# Mutational analysis of a minibinder against a Halobacterium proteinase inhibitor

The target was the intracellular proteinase inhibitor from Halobacterium. Its binding site was made of loops that present acidic, polar and hydrophobic side chains beside a stretch of accessible backbone.

Target sequence: MLDASVTASVVDGDLELAFTVRNTGDEPVECSFRDGQRVDAVAERDDDSERDADEVWRYGDGRLFSMALGTETIPTGGEATFDATWHDPDPGEYRVRVWLAATDADASAETRVSVA

Starting binder, 68 residues: RRFRSVRFVDEDGNPWPEDIEAPTAAELLEAAARFPGAAGVFRFRKRDYDFLVELDADGNLRVIVRRR

Computed backbone of the complex, before any changes:
Amino acid sequence: MLDASVTASVVDGDLELAFTVRNTGDEPVECSFRDGQRVDAVAERDDDSERDADEVWRYGDGRLFSMALGTETIPTGGEATFDATWHDPDPGEYRVRVWLAATDADASAETRVSVA
Amino acid sequence: RRFRSVRFVDEDGNPWPEDIEAPTAAELLEAAARFPGAAGVFRFRKRDYDFLVELDADGNLRVIVRRR
Repeated sequence: MLDASVTASVVDGDLELAFTVRNTGDEPVECSFRDGQRVDAVAERDDDSERDADEVWRYGDGRLFSMALGTETIPTGGEATFDATWHDPDPGEYRVRVWLAATDADASAETRVSVA
Repeated sequence: RRFRSVRFVDEDGNPWPEDIEAPTAAELLEAAARFPGAAGVFRFRKRDYDFLVELDADGNLRVIVRRR
């Protein structure tokens, strides 16, 4: 069983995301990946309108990922942390979702962040 | 970091289709600066297209347009 969390912070104008996946189960969890991408993420504006669901940023766009199959094993009681950065985002309030880019495991988390 | 050369072709090795927005040299340089790897074959996503990026050990880059 995988449990996930994400923290977001602004460092030198960049939004830095730390995505943690924890194995709370009794067996190791093996995650398979089709390329070097380990996580993906989206950001949407988060204001009182409740209507703005447009994606303003996608982590997996504009990046190079190795074309190599991969696996990551999370041992029983262990965790893995994955980083993603949104370079120089415009000021605003955002809802950010991050998920594991595995083909055979699901883990996701969401957080809200204010960029000044 | 600098590339020795950058070529843009379609899957058959022909000149790049004009109606498809290519990754810019700046986008490729920035993307490459963010990974620790050397020569290899990579995926770059922009808009509706995935691009295959072949980087050799001499810094030559070949960008091949592919559909997502």

The site comprised target Asp35, Gln37 and the segment from Gly60 to Met67. In the starting design, the binder's second strand ran along this segment, and its first helix lay against target Arg63 and Leu64. All structures and changes in binding were computed, not measured. Each mutant was made from, and compared with, the best design at that point, called the parent.

## The binder's periphery and second strand

P17D altered a binder loop proline that had no persistent contact with the target. With this mutation, the predicted association seemed to hold, and the parent was kept. Asp17 made no steady contact either, which suggests that the added charge lay too far from the site to matter.

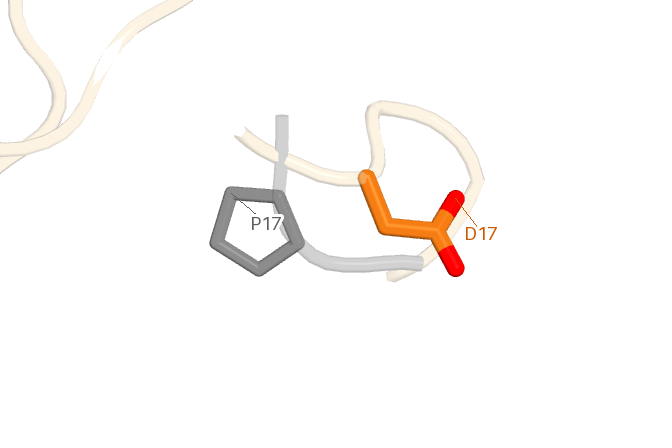
The P17D site, with the old side chain in gray and the new one in orange; target residues, blue in other close-ups, are too distant to be drawn. Here and below, any dashes link polar atoms that lie close in one sampled model; some don't hold up in repeat predictions, and the text doesn't count them.

E30P/R45W changed binder Glu30, a first-helix residue without lasting target contacts, and Arg45 on the second strand. Arg45 rested against target Asp61, shared a backbone hydrogen bond with Gly62 and lay near the like charge of Arg58. Following these mutations, the complex was predicted to be less stable. No reliable pose was obtained. Proline may have disturbed the helix, since it lacks a backbone amide hydrogen, or tryptophan may have fitted poorly beside target Asp61.

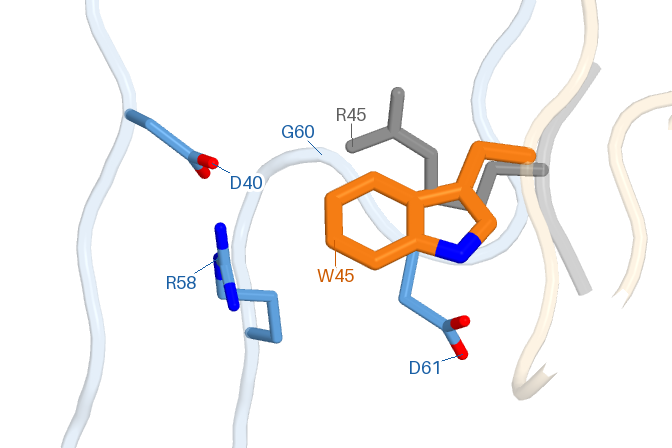
R45W, shown with target Asp40, Arg58, Gly60 and Asp61.

A31D/R43M replaced helix residue Ala31, which touched target Arg63 and Leu64, and strand residue Arg43. The latter formed a salt bridge with target Asp35, a hydrogen bond with Gln37 and a backbone hydrogen bond with Phe65, and also lay against Met67. Within the binder, this double change decreased the predicted affinity. The mutant could not be placed with confidence. Methionine cannot reproduce arginine's polar side-chain interactions, and aspartate would put a charge beside a leucine, so either mutation could have been responsible.

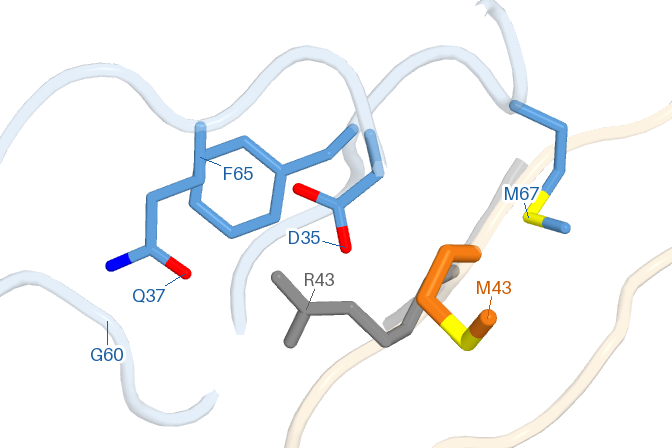
R43M, shown with target Asp35, Gln37, Gly60, Phe65 and Met67.

F44G removed a second-strand side chain that lay across target Gly62, Arg63 and Leu64. Computed binding was about unchanged relative to the parent, which was retained. Gly44 only grazed Arg63 and Leu64, but binder Leu28 now met target Leu64, and binder Arg43 gained packing against Asp35. These contacts may have compensated for the missing ring.

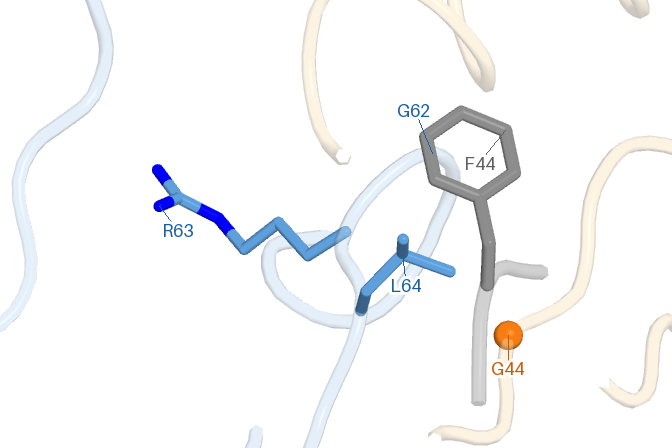
F44G, shown with target Gly62, Arg63 and Leu64.

F42P targeted the other phenylalanine of that strand, which contacted target Leu64, Phe65 and Ser66. Applied to the parent, it strongly disfavored modelled binding, and no dependable pose emerged. Proline removes the aromatic surface and is poorly suited to a strand, so it probably also distorted the backbone through which binder Val41 and Arg43 paired with the target.

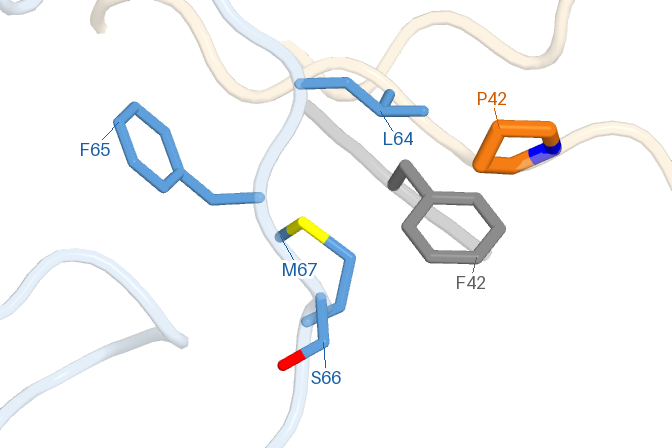
F42P, shown with target Leu64, Phe65, Ser66 and Met67.

## The surface facing target Arg63 and Leu64

R34S/F44N changed binder Arg34, a helix residue that hydrogen-bonded to target His87 near the like-charged Arg63, together with Phe44 over target Gly62 to Leu64. When both were introduced, the prediction was looser binding, with no well-defined pose. Any relief of charge repulsion was apparently outweighed, perhaps by loss of the His87 bond or by a polar amide next to target Leu64.

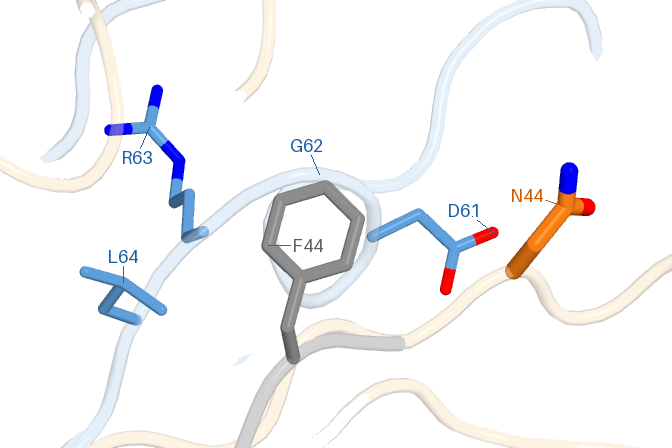
F44N, superimposed on the parent's pose, with target Asp61, Gly62, Arg63 and Leu64.

R45A/V53M shortened binder Arg45, beside target Asp61 and Gly62, and lengthened Val53, a third-strand residue touching target Leu64. With this pair, the modelled association seemed to deteriorate. The binder's placement was uncertain. Alanine may have given up a useful positive charge near Asp61, or methionine may have crowded Leu64, but the effects could not be separated.

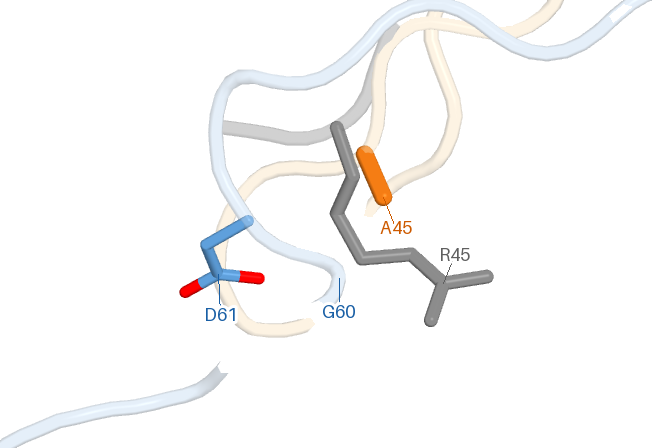
R45A, shown with target Gly60 and Asp61.

A31I/R34Q altered two binder helix residues: Ala31, against target Arg63 and Leu64, and Arg34, bonded to target His87. Following the change, the computed complex was less stable, and its contacts could not be assigned reliably. A bulky, branched isoleucine may not have fitted where alanine did. As with R34S/F44N, a mutant lacking the positive charge near target Arg63 brought no net benefit.

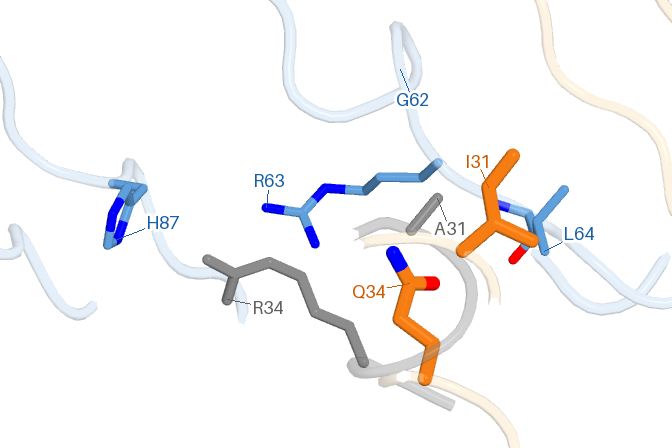
A31I/R34Q, superimposed on the parent's pose, with target Gly62, Arg63, Leu64 and His87.

F44L exchanged the ring over target Gly62, Arg63 and Leu64 for an aliphatic side chain. This change in the binder decreased its predicted affinity and left no trustworthy pose. Because glycine had been tolerated here, lost hydrophobic surface alone was an unlikely cause. Branched leucine may have neither matched the flat ring nor allowed the adjustment seen with glycine.

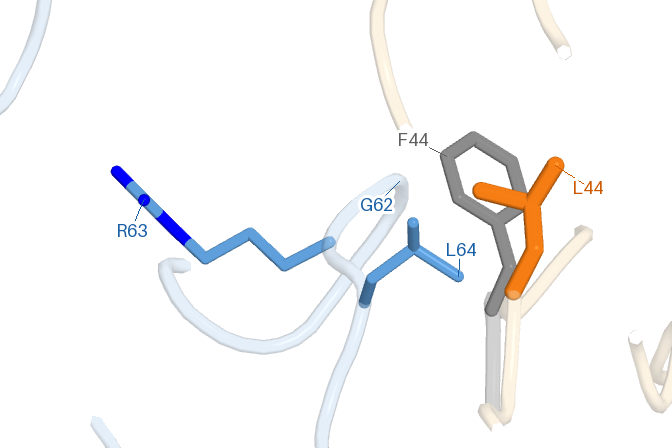
F44L, shown with target Gly62, Arg63 and Leu64.

## The first helix away from the site

P23E replaced a proline in the binder's first helix that made no sustained target contact. Predicted binding was greatly improved relative to the parent, and this mutant became the new parent. Glu23 had no steady target contact either, and binder Arg45 lost its packing against target Asp61, so the contacts did not explain the gain. An indirect effect on the helix or on the binder's charge distribution was possible.

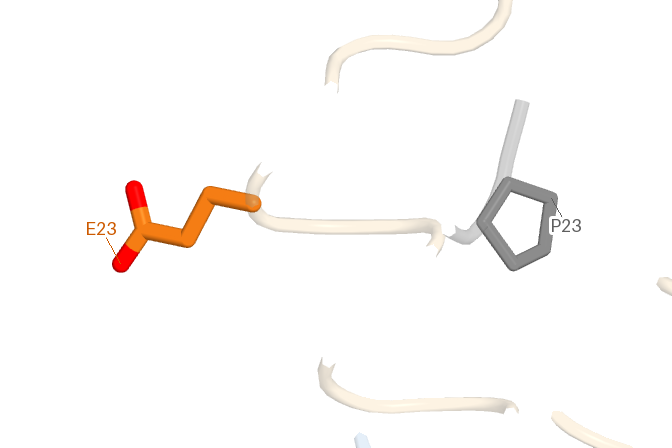
P23E, with the earlier binder superimposed on the mutant's pose and no target residue near enough to be drawn.

## The strand along target Gly62 to Met67 and its surroundings

F44Y/R45Q added a hydroxyl to binder Phe44, over target Gly62 to Leu64, and replaced Arg45, whose backbone bonded to Gly62. Applied to the parent carrying Glu23, the pair strongly disfavored predicted binding. No convincing pose was found. Loss of the arginine was a plausible cause, in line with the earlier mutants at position 45, although this mutant alone could not exclude the tyrosine.

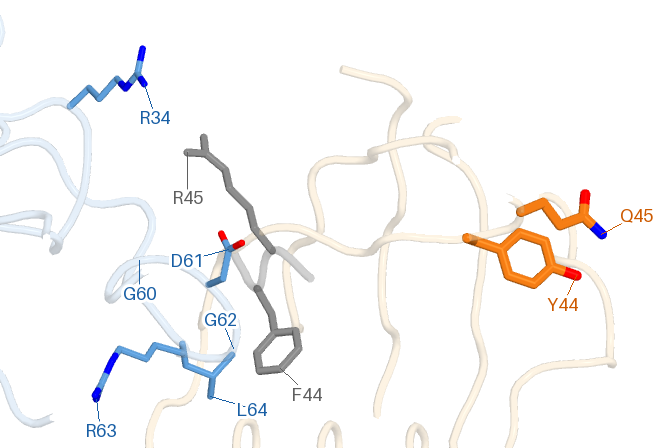
F44Y/R45Q, superimposed on the parent's pose, with target Arg34 and Gly60 to Leu64.

R43Y changed only the binder arginine that engaged target Asp35 and Gln37 while lying along Phe65 and Met67. Introducing it gave much looser computed binding and no settled pose. Tyrosine can pack and form a hydrogen bond, but it cannot make a salt bridge. The position therefore probably depended on arginine's positive charge and flexible reach toward Asp35.

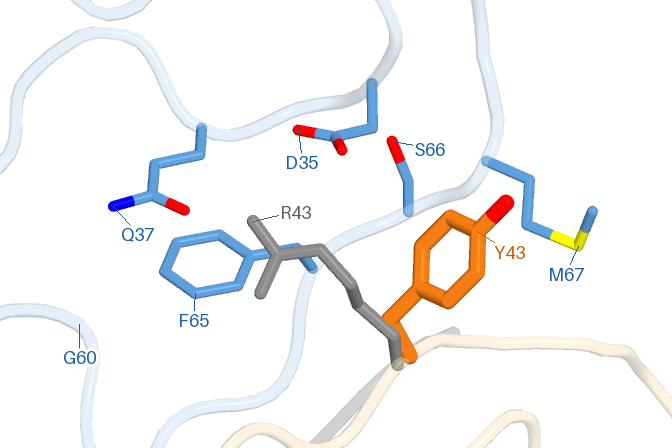
R43Y, shown with target Asp35, Gln37, Gly60 and Phe65 to Met67.

F42V/R68K reduced binder Phe42, which covered target Leu64, Phe65 and Ser66, and replaced the C-terminal Arg68, which formed a salt bridge with target Asp61 in this parent. With these mutations, the predicted association seemed to deteriorate sharply. Val42 still met Leu64 and Phe65 but no longer Ser66, and Lys68 only brushed Asp61. Binder Arg43 gained packing against target Asp35, evidently without making up the difference. Both smaller side chains appeared to fall short of a partner, even though each kept its chemical class.

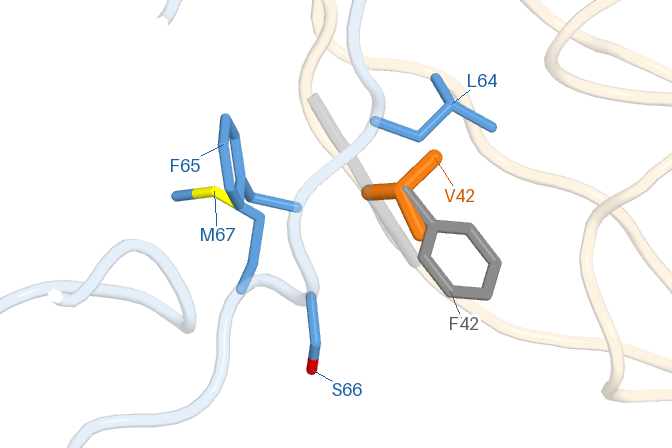
F42V, shown with target Leu64, Phe65, Ser66 and Met67.

R43W/K46H replaced binder Arg43, the partner of target Asp35, Gln37, Phe65 and Met67, and Lys46, a strand residue in marginal contact with target Gly62. Following this change, the modelled complex was far less stable, and its geometry was unresolved. Given the result for R43Y, a second uncharged aromatic residue at position 43 was the likelier cause, though His46 may have contributed.

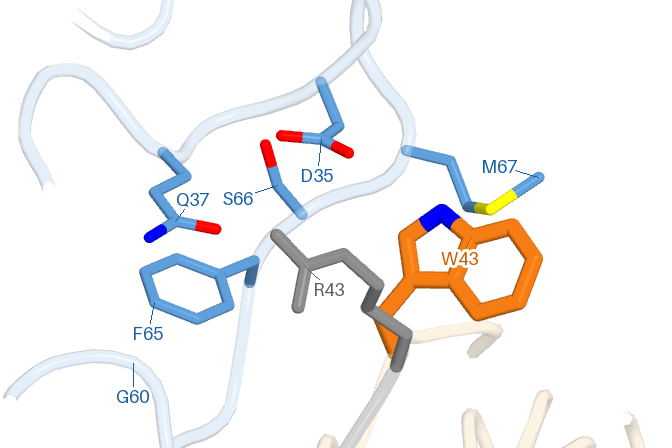
R43W, shown with target Asp35, Gln37, Gly60 and Phe65 to Met67.

F42V/F44Y altered both second-strand phenylalanines, which together spanned target Gly62 to Ser66. Within the binder, the combination greatly decreased the expected affinity. No pose was reliable enough to interpret. Both mutants containing Val42 had now fared badly, as had F42P, consistent with a need for a large ring at that position.

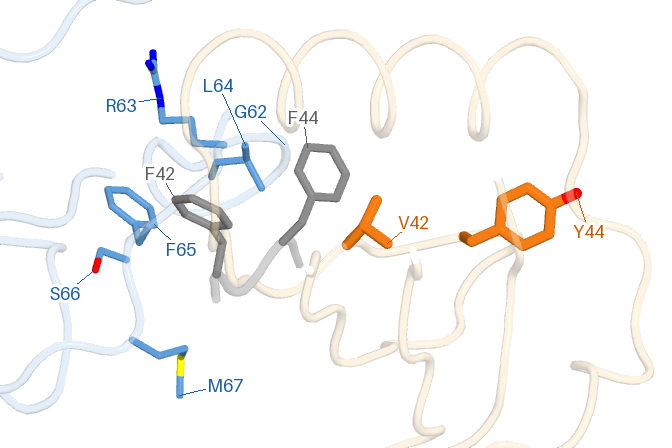
F42V/F44Y, superimposed on the parent's pose, with target Gly62 to Met67.

A32V/F44Y enlarged binder Ala32, a helix residue that scarcely reached target Leu64, and placed tyrosine where Phe44 contacted target Gly62, Arg63 and Leu64. Computed binding was improved relative to the parent, and both mutations were carried forward. Val32 now packed against Leu64, while Tyr44 kept the contacts of phenylalanine. Fuller enclosure of the target leucine was a reasonable explanation, but neither mutation was tested alone. The result also suggested that the earlier losses with Tyr44 owed much to the accompanying mutations.

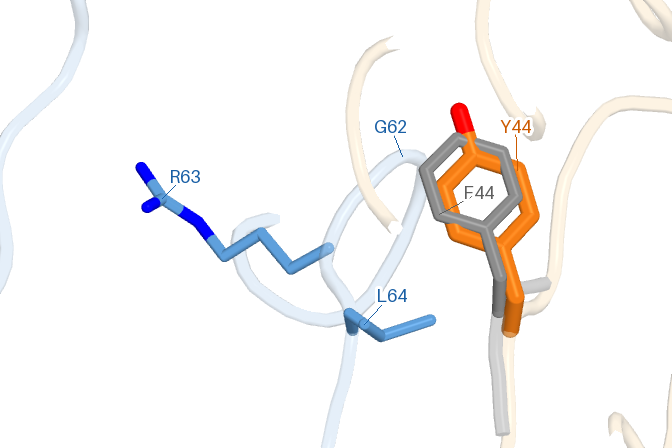
F44Y, shown with target Gly62, Arg63 and Leu64.

R45H replaced the binder arginine whose only steady target contact in this parent was a backbone hydrogen bond with Gly62. Applied to the parent, it strongly disfavored predicted binding. His45 preserved that bond, so the contacts did not account for the loss. Arginine may have supplied longer-range attraction to target Asp61 or supported the binder's own fold.

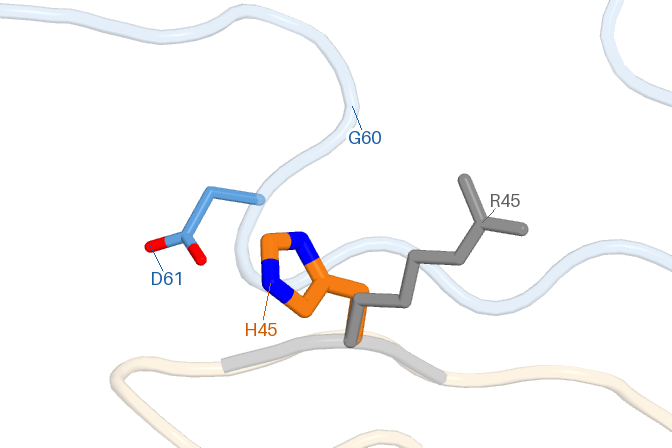
R45H, shown with target Gly60 and Asp61.

## The interface as a whole

The best design was P23E/A32V/F44Y. It was predicted to bind far better than the starting design, and its interface was modelled with confidence.

Final binder: RRFRSVRFVDEDGNPWPEDIEAETAAELLEAVARFPGAAGVFRYRKRDYDFLVELDADGNLRVIVRRR

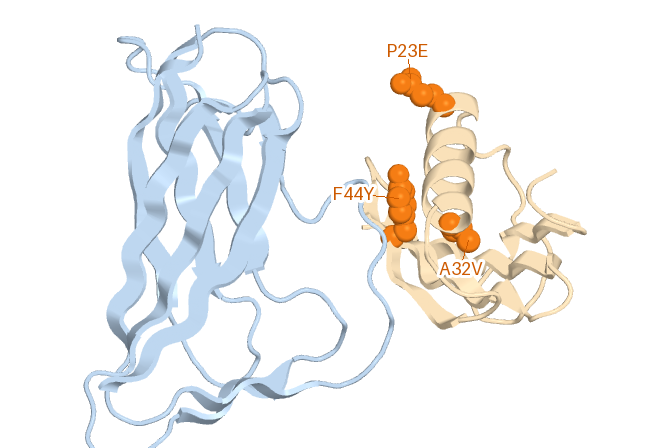
The final complex, with the target in pale blue, the binder in pale orange and side chains that differ from the start as orange spheres.

The predictions favored a binder strand that paired with the target loop through backbone hydrogen bonds, from Val41, Arg43 and Arg45 to target Met67, Phe65 and Gly62, respectively. Along this strand they favored phenylalanine at 42 to cover target Leu64 to Ser66, arginine at 43 to reach Asp35 and Gln37, and arginine at 45 for reasons not evident from its contacts. Target Leu64 was best served by a hydrophobic surround of binder Val32, Phe42 and the ring of Tyr44, although glycine at 44 was tolerated in the starting design. At the edge, binder Arg68 paired with target Asp61, and away from the site, glutamate was strongly preferred to proline at binder position 23.

Single mutations argued against proline at 42, tyrosine at 43, leucine at 44 and histidine at 45. Double mutants argued, less directly, against shrinking Phe42, replacing Arg43 or Arg45 with other uncharged residues, exchanging Arg68 for lysine, or altering binder Ala31 and Arg34.